Designing a small binder against Endonuclease III

A greasy protein surface with charges scattered through it poses an awkward chemical problem. A binder can gain by burying the hydrophobic side chains, but any charged group it covers loses contact with water and needs some compensation. The site considered here, on Endonuclease III from Pseudomonadota, is such a surface, and the binder is a 90-residue miniprotein that lays two helices across it.

The target sequence: MLEQHNGEVPEDRAALEALPGVGRKTANVVLNTAFGWPTIAVDTHIFRVCNRTQFAPGKNVEQVEEKLLKVVPAEFKVDCHHWLILHGRYTCIARKPRCGSCIIEDLCEYKEKVDI

The starting binder: GDDDDDDDDALIEKALKILAKFLDKGDEVLDAIVAAAKAAAADADDDDDDDDDDADDADILAMVELLLKRMPKRKKKFKKYWKKFLKKKQ

A model of the two together, with the target as the first chain:
């Protein structure tokens, strides 16, 4: 009975992205709007940080997002999203990450740490 | 019993430890971000091509200052969540 209200939209990011004209951003909006998913949009900063630290490893942005949604509690997904963006922009940067000042360095599994 | 399904809790626990670090020490990081964002705005080395980027350095600075103000409440909420998570794991 509950599913009869809105069961026709797939609750699956990959299924949504397979639809014509539906890219990743649109799929995230649909998941948020139709199912109330708090989403964590993964940009290049978050992708880099998650794979370096092994916080939420994934081969592509879709896998990283999926892992983040599983491991981060719903009430902290926005907090986590902001921290990962800022961390990637200002600390764990693409060129010469600032591992010497990284507050999560001791939890980070990156093999090419710099600035000690 | 210890089933294989408990492995997801280990992954969640690592993610929570990382989030705890951000919440515990993040005020120093946010202060450093504020300083870096002000320096980057003066240098303007990455912003010369971005016309409609809504995340310019002034907007980031305002958001970071709001986050700093909210951190004590967020720390309290996270501490309660962490205790519940450990209880559920037992």
């Amino acid at each position: 009975m509950l599913e009869q209200h809105n069961g026709e939209v797939p609750e699956d990011r990959a299924a949504l992205e397979a639809l014509p004209g539906v890219g990743r951003k649109t799929a995230n909006v649909v998941l948020n709007t139709a199912f109330g998913w708090p989403t964590i949009a993964v940009d290049t900063h978050i992708f880099r940080v998650c794979n370096r630290t092994q916080f939420a490893p994934g081969k592509n942005v879709e896998q990283v997002e999926e892992k983040l949604l599983k491991v981060v509690p719903a009430e902290f997904k926005v907090d986590c999203h902001h921290w990962l963006i800022l961390h990637g922009r200002y600390t764990c940067i693409a060129r010469k990450p600032r591992c010497g000042s990284c507050i999560i360095e001791d939890l980070c599994e990156y093999k090419e740490k710099v600035d000690i | 019993g210890d089933d294989d399904d408990d492995d997801d809790d280990a992954l969640i626990e690592k993610a929570l430890k990382i989030l705890a670090k951000f919440l515990d020490k993040g005020d120093e990081v946010l202060d450093a971000i504020v300083a870096a964002a002000k320096a980057a705005a003066a240098d303007a080395d990455d912003d010369d091509d971005d016309d409609d980027d809504d995340a310019d350095d002034a907007d980031i600075l305002a958001m970071v200052e709001l986050l700093l103000k909210r951190m004590p409440k967020r720390k309290k909420k996270f501490k309660k969540y962490w205790k519940k998570f450990l209880k559920k794991k037992q």

All the structures and binding effects described here come from prediction, with no laboratory measurement behind them. Each variant is built on the best design so far, and mutations are always in the binder.

The first variant is R74Q, in the second helix, where the arginine forms a salt bridge with the target's D79 and a hydrogen bond to the backbone of E75. The model says R74Q likely enhances binding, and it is carried forward. The glutamine rests against target F76 and D79, while binder L19, M63 and L67 gain contacts. A shorter, neutral side chain may let the helices settle more snugly, outweighing the lost salt bridge.

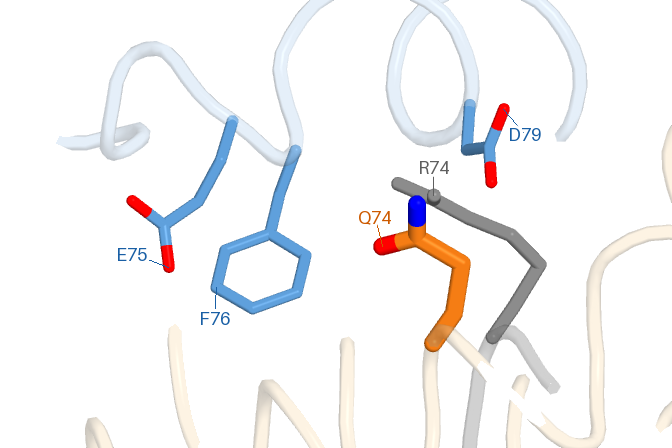
R74Q beside target E75, F76 and D79, with the old side chain in gray, the new one in orange and target residues in blue. These views use one predicted model apiece and draw its polar contacts as dashes; only those that persist from model to model count as bonds in the text.

F22M+G26Y changes the first helix, where F22 lies against the target's W83, H87, I103 and I104, and G26 only grazes W83 and I103. The pair yields a looser predicted binder and is dropped. Methionine keeps only W83, the tyrosine finds no lasting partner, and binder L30 and M71 lose W83. Losing the broad aromatic ring is a plausible cause, though the added tyrosine could share the blame.

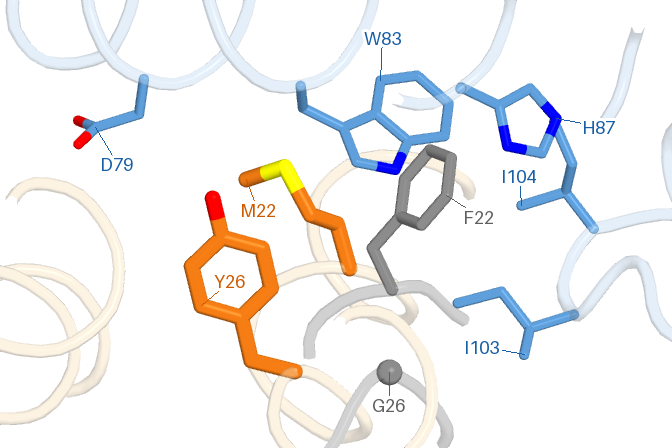
F22M+G26Y with target D79, W83, H87, I103 and I104.

I33F+Q74Y replaces an isoleucine touching target L86 and Y90, along with the glutamine on F76 and D79. The computed ranking places it below the best design so far. Both rings keep their predecessors' partners, but binder M63 loses target L86. Extra bulk may disturb the fit, although either mutation could be responsible.

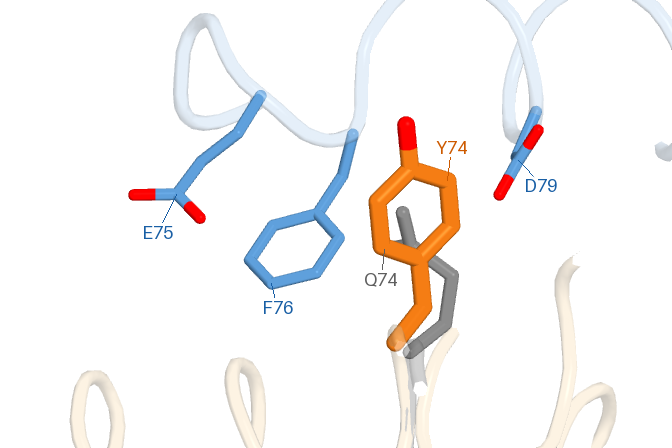
Q74Y with target E75, F76 and D79.

K14R+L19H returns to the first helix. K14 hydrogen-bonds to the target backbone at T53 and L107 and pairs with E109, while L19 touches C80. The prediction flags probably no change in affinity, so neither is kept. Arginine reproduces the lysine's polar interactions, and histidine touches target F76 and C80, so each seems an adequate substitute.

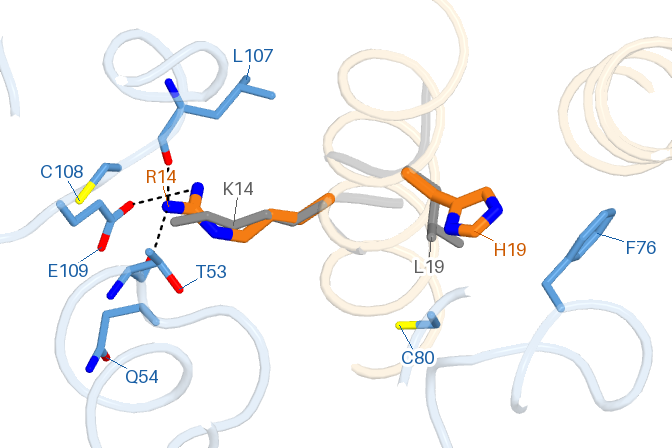
K14R+L19H with target T53, F76, C80, L107 and E109.

A55L+Y81R alters a loop alanine with no regular partner and a second-helix tyrosine lying on target P73 and F76. Carrying both, the binder is predicted to bind better, and this becomes the best design so far. R81 retains those contacts and adds a salt bridge to target E75, while binder L55 just brushes target I85 and R89. Binder Q74 also gains hydrogen bonds to target E75 and D79. The new charge pair is an appealing explanation, but the two mutations are not tested separately.

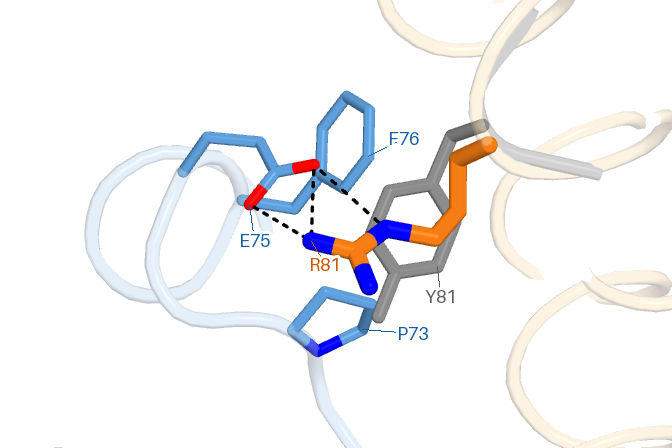
Y81R with target P73, E75 and F76.

K17R swaps a first-helix lysine that leans on the target's L107. According to the model, it likely has no effect on binding, and the lysine stays. Arginine leans on the same leucine, presumably because both side chains offer a hydrocarbon stem.

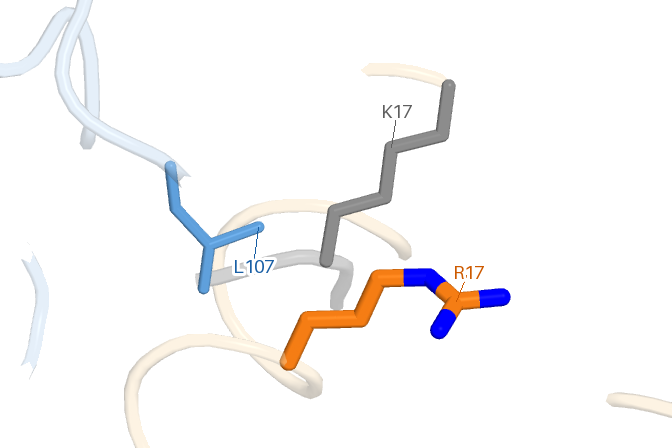
K17R with target L107.

In D27E+V29Y, also in the first helix, the aspartate has no consistent target contact and the valine touches I103. The result is a predicted binder equivalent to the best design so far, and it is set aside. E27 remains unengaged, while Y29 keeps I103 and hydrogen-bonds to target H87 and T91. Those bonds may only repay the cost of displacing water.

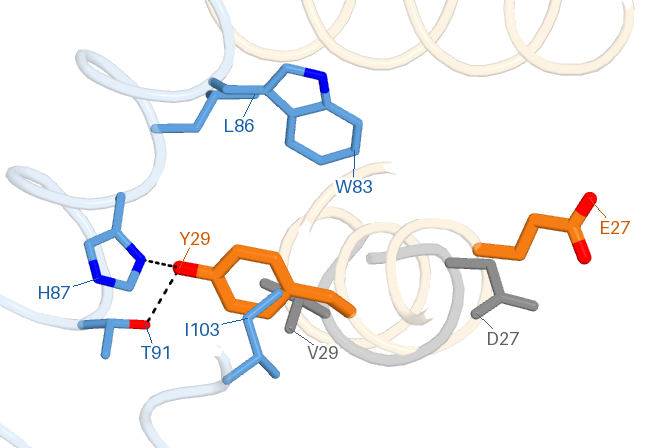
D27E+V29Y with target W83, L86, H87, T91 and I103.

D45V removes a charge from the binder's acidic loop, at a position with no settled partner. It ranks level with the best design so far in the predictions and is not retained. The valine only skims target R89, probably burying too little surface to matter.

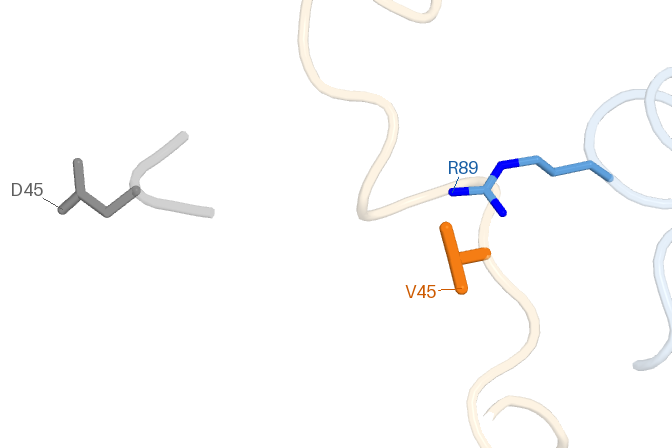
D45V near target R89, with the old binder laid onto the new pose.

D46A+L66F combines another unengaged loop aspartate with a second-helix leucine that touches target H82. The model suggests unchanged affinity, and the pair is left behind. A46 stays out of contact, whereas F66 reaches target T33, V78, D79 and H82. The wider footprint brings no evident gain, and the contacts do not say why.

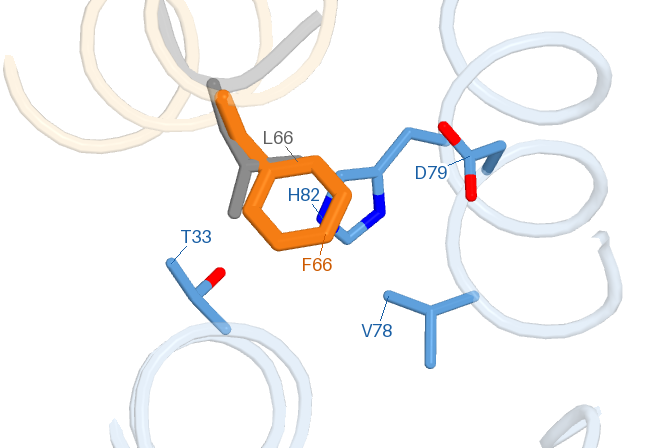
L66F with target T33, V78, D79 and H82.

K77L replaces a second-helix lysine lying along target E75 and F76. With it, predicted binding is unchanged, and K77 remains. Leucine touches the same residues, suggesting that this position contributes through packing more than charge.

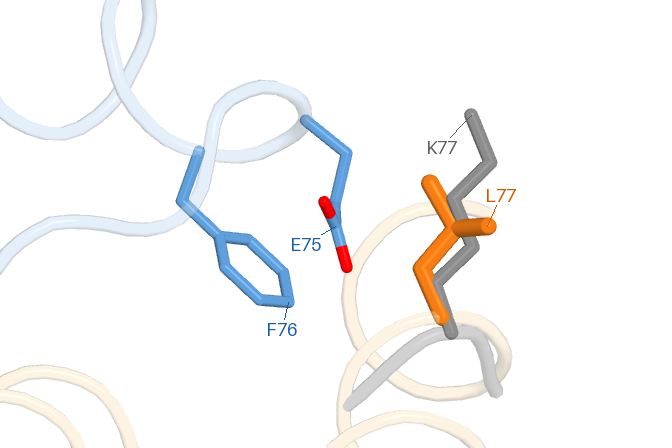
K77L with target E75 and F76.

K14H+L67N changes the lysine that bonds to target T53, L107 and E109, and a second-helix leucine nestled against target D79, H82 and W83. The model says this likely diminishes binding, so it is discarded. H14 keeps the T53 backbone bond but loses the L107 bond and the salt bridge. N67 hydrogen-bonds to H82 but gives up D79 and W83. Either the lost charge pair or the lost hydrophobic cover could account for the decline.

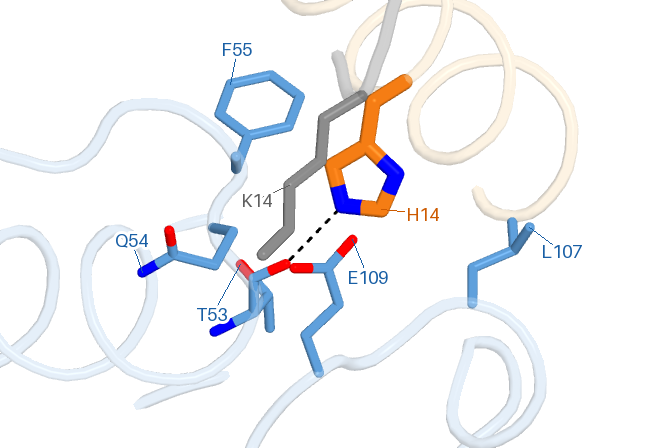
K14H with target T53, Q54, F55, L107 and E109.

I60V trims a second-helix isoleucine that meets target L86, R89 and Y90. It yields a binder predicted to match the best design so far and is not adopted. Valine holds on to R89 and Y90 but loses L86, a contact apparently dispensable here.

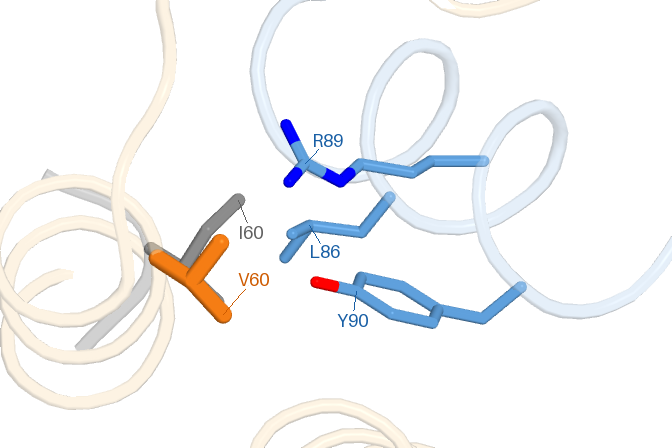
I60V with target L86, R89 and Y90.

L11M+L67K replaces a first-helix leucine on target V71 and the leucine against D79, H82 and W83. The calculation places it far below the best design so far, and it is dropped. M11 still touches V71. K67 stays against H82 and W83, and forms a salt bridge and a backbone hydrogen bond with target D79, while binder R70 loses its own bridge to D79. Burying a charge and displacing an existing partner looks costly, although L11M is not tested alone.

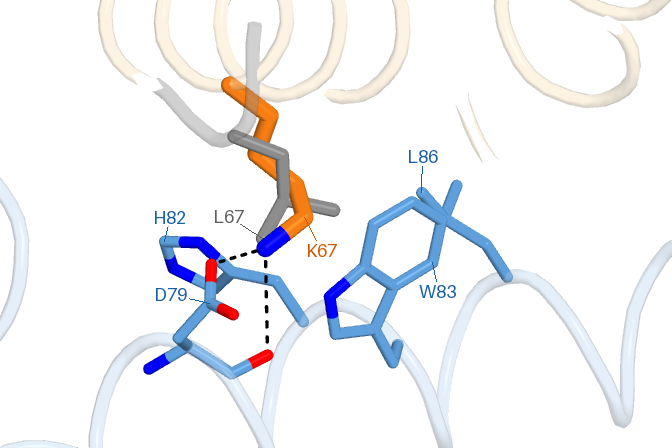
L67K with target D79, H82, W83 and L86.

I12M+D52E alters a first-helix isoleucine on target V71 and a loop aspartate on T44. The prediction points to no real shift in affinity, and neither is carried forward. M12 only grazes target K70 and V71, and E52 leaves T44, which binder D51 picks up. The loop may be flexible enough for a neighbor to fill in.

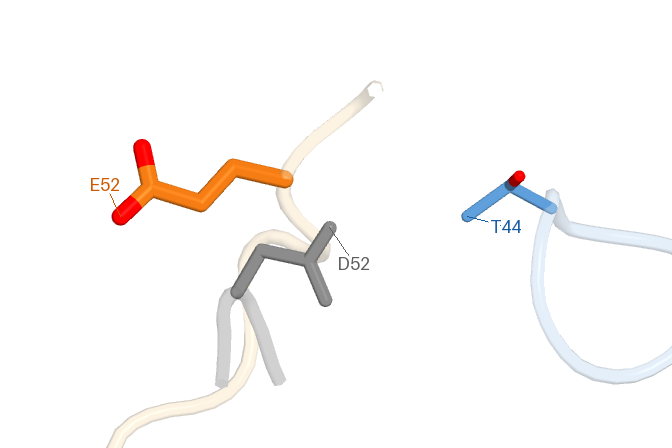
D52E with target T44.

M63F enlarges a second-helix methionine touching the target's V29, H82, I85 and L86. Carrying it, the binder is unchanged in predicted binding, so methionine stays. The ring trades target V29 for H81 and keeps the rest, suggesting room for either hydrophobic shape.

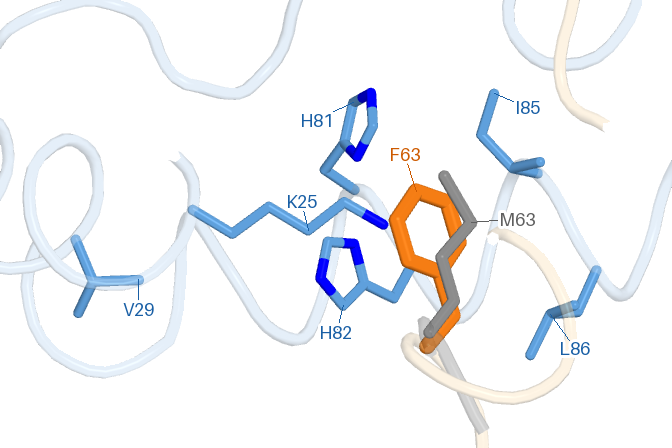
M63F with target V29, H81, H82, I85 and L86.

L19Q+R81H replaces the leucine on target F76 and C80, and the arginine that lies on P73 and F76 and pairs with E75. By the model's account, it likely weakens binding, and it is not kept. Q19 makes only glancing contact with target V72, P73 and F76, and H81 in the binder keeps the packing but loses the salt bridge. Both losses may matter. Since histidine was tolerated at position 19, any penalty there may reflect poor packing more than polarity alone.

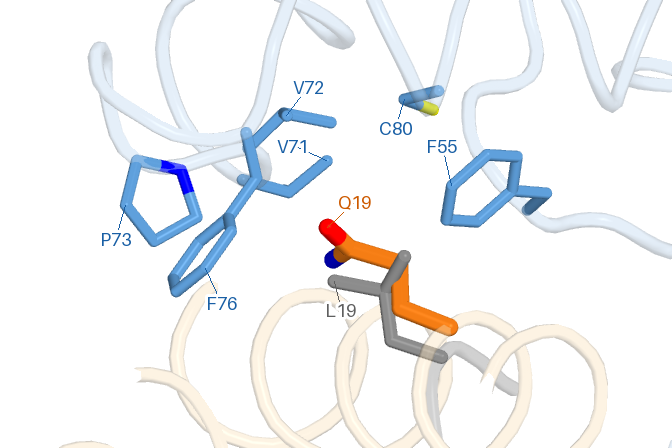
L19Q with target V72, P73, F76 and C80.

L55F changes the loop leucine that brushes target I85 and R89. It gives a computed binder on a par with the best design so far, and the leucine is retained. The new ring lies against the target's K25 and I85, and its backbone hydrogen-bonds to R89. Binder D52 meanwhile loses target T44, so the loop may simply be exchanging one arrangement for another.

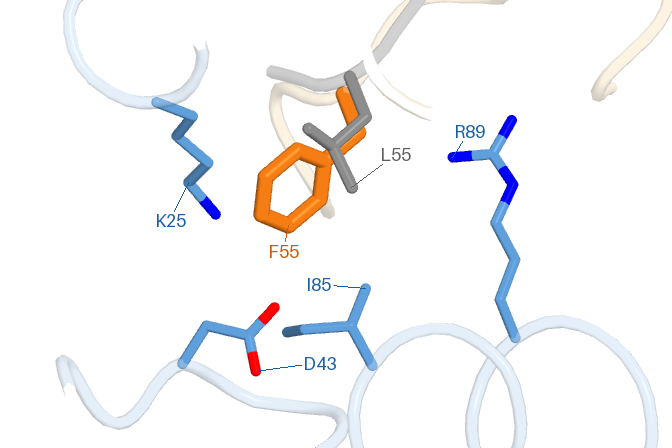
L55F with target K25, D43, I85 and R89.

L67F puts a ring in place of the leucine against target D79, H82 and W83. The computed ranking puts it far below the best design so far, and it is discarded. Phenylalanine touches the same residues, but binder M63, L66 and Q74 lose target I85, H82 and F76, respectively. The ring probably props the second helix out of position. As a lone mutation, it shows that hydrophobicity is not enough for the predicted fit here.

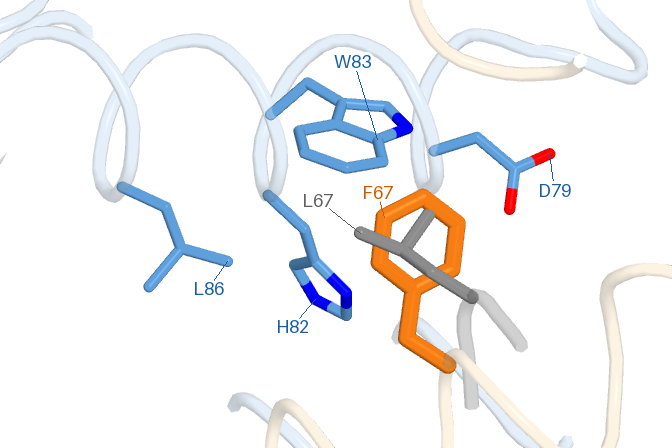
L67F with target D79, H82, W83 and L86.

D59N neutralizes a second-helix aspartate that scarcely reaches target T26. The model flags no likely effect on affinity, and D59 stays. Asparagine has no lasting target contact, consistent with a position on the fringe of the interface.

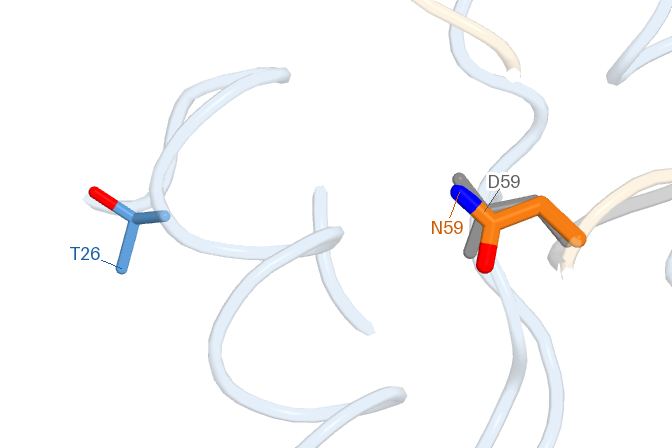
D59N with target T26.

The best design overall carries A55L+R74Q+Y81R and is predicted to bind far better than the start, with a confidently modelled interface.

Its sequence: GDDDDDDDDALIEKALKILAKFLDKGDEVLDAIVAAAKAAAADADDDDDDDDDDLDDADILAMVELLLKRMPKQKKKFKKRWKKFLKKKQ

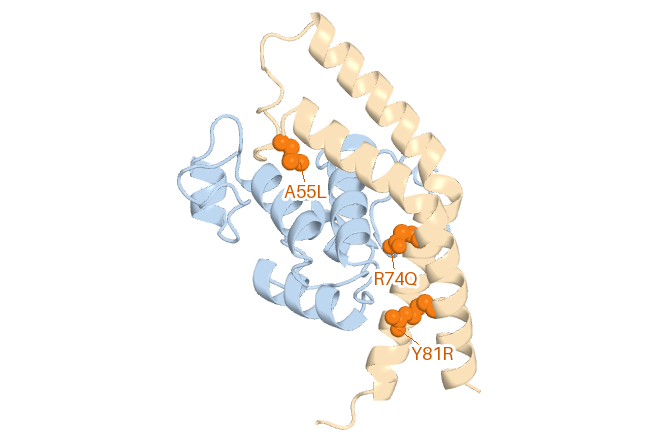
The final complex, with the target in pale blue, the binder in pale orange and the side chains that differ from the start as orange spheres.

For this target, the predictions favor a closely fitted hydrophobic center. Binder position 67 is the clearest case: it favors leucine against target D79, H82 and W83, and every variant placing asparagine, lysine or phenylalanine there fares worse. Binder F22, spanning target W83, H87, I103 and I104, also looks worth preserving, though that evidence comes from a paired change. Position 19 appears to need a side chain that packs against target F76 and C80, while 60 and 63 accept other hydrophobic shapes.

Around that center, the predictions favor glutamine over arginine at binder position 74, beside target F76 and D79. The better designs also have lysine or arginine at 14 for target E109, and arginine at 81 for target E75, although neither is tested in isolation. Further changes to the acidic loop offer little. The things to avoid are extra bulk or buried charge at 67, stripping away central packing, and assuming that an added contact or salt bridge must mean tighter predicted binding.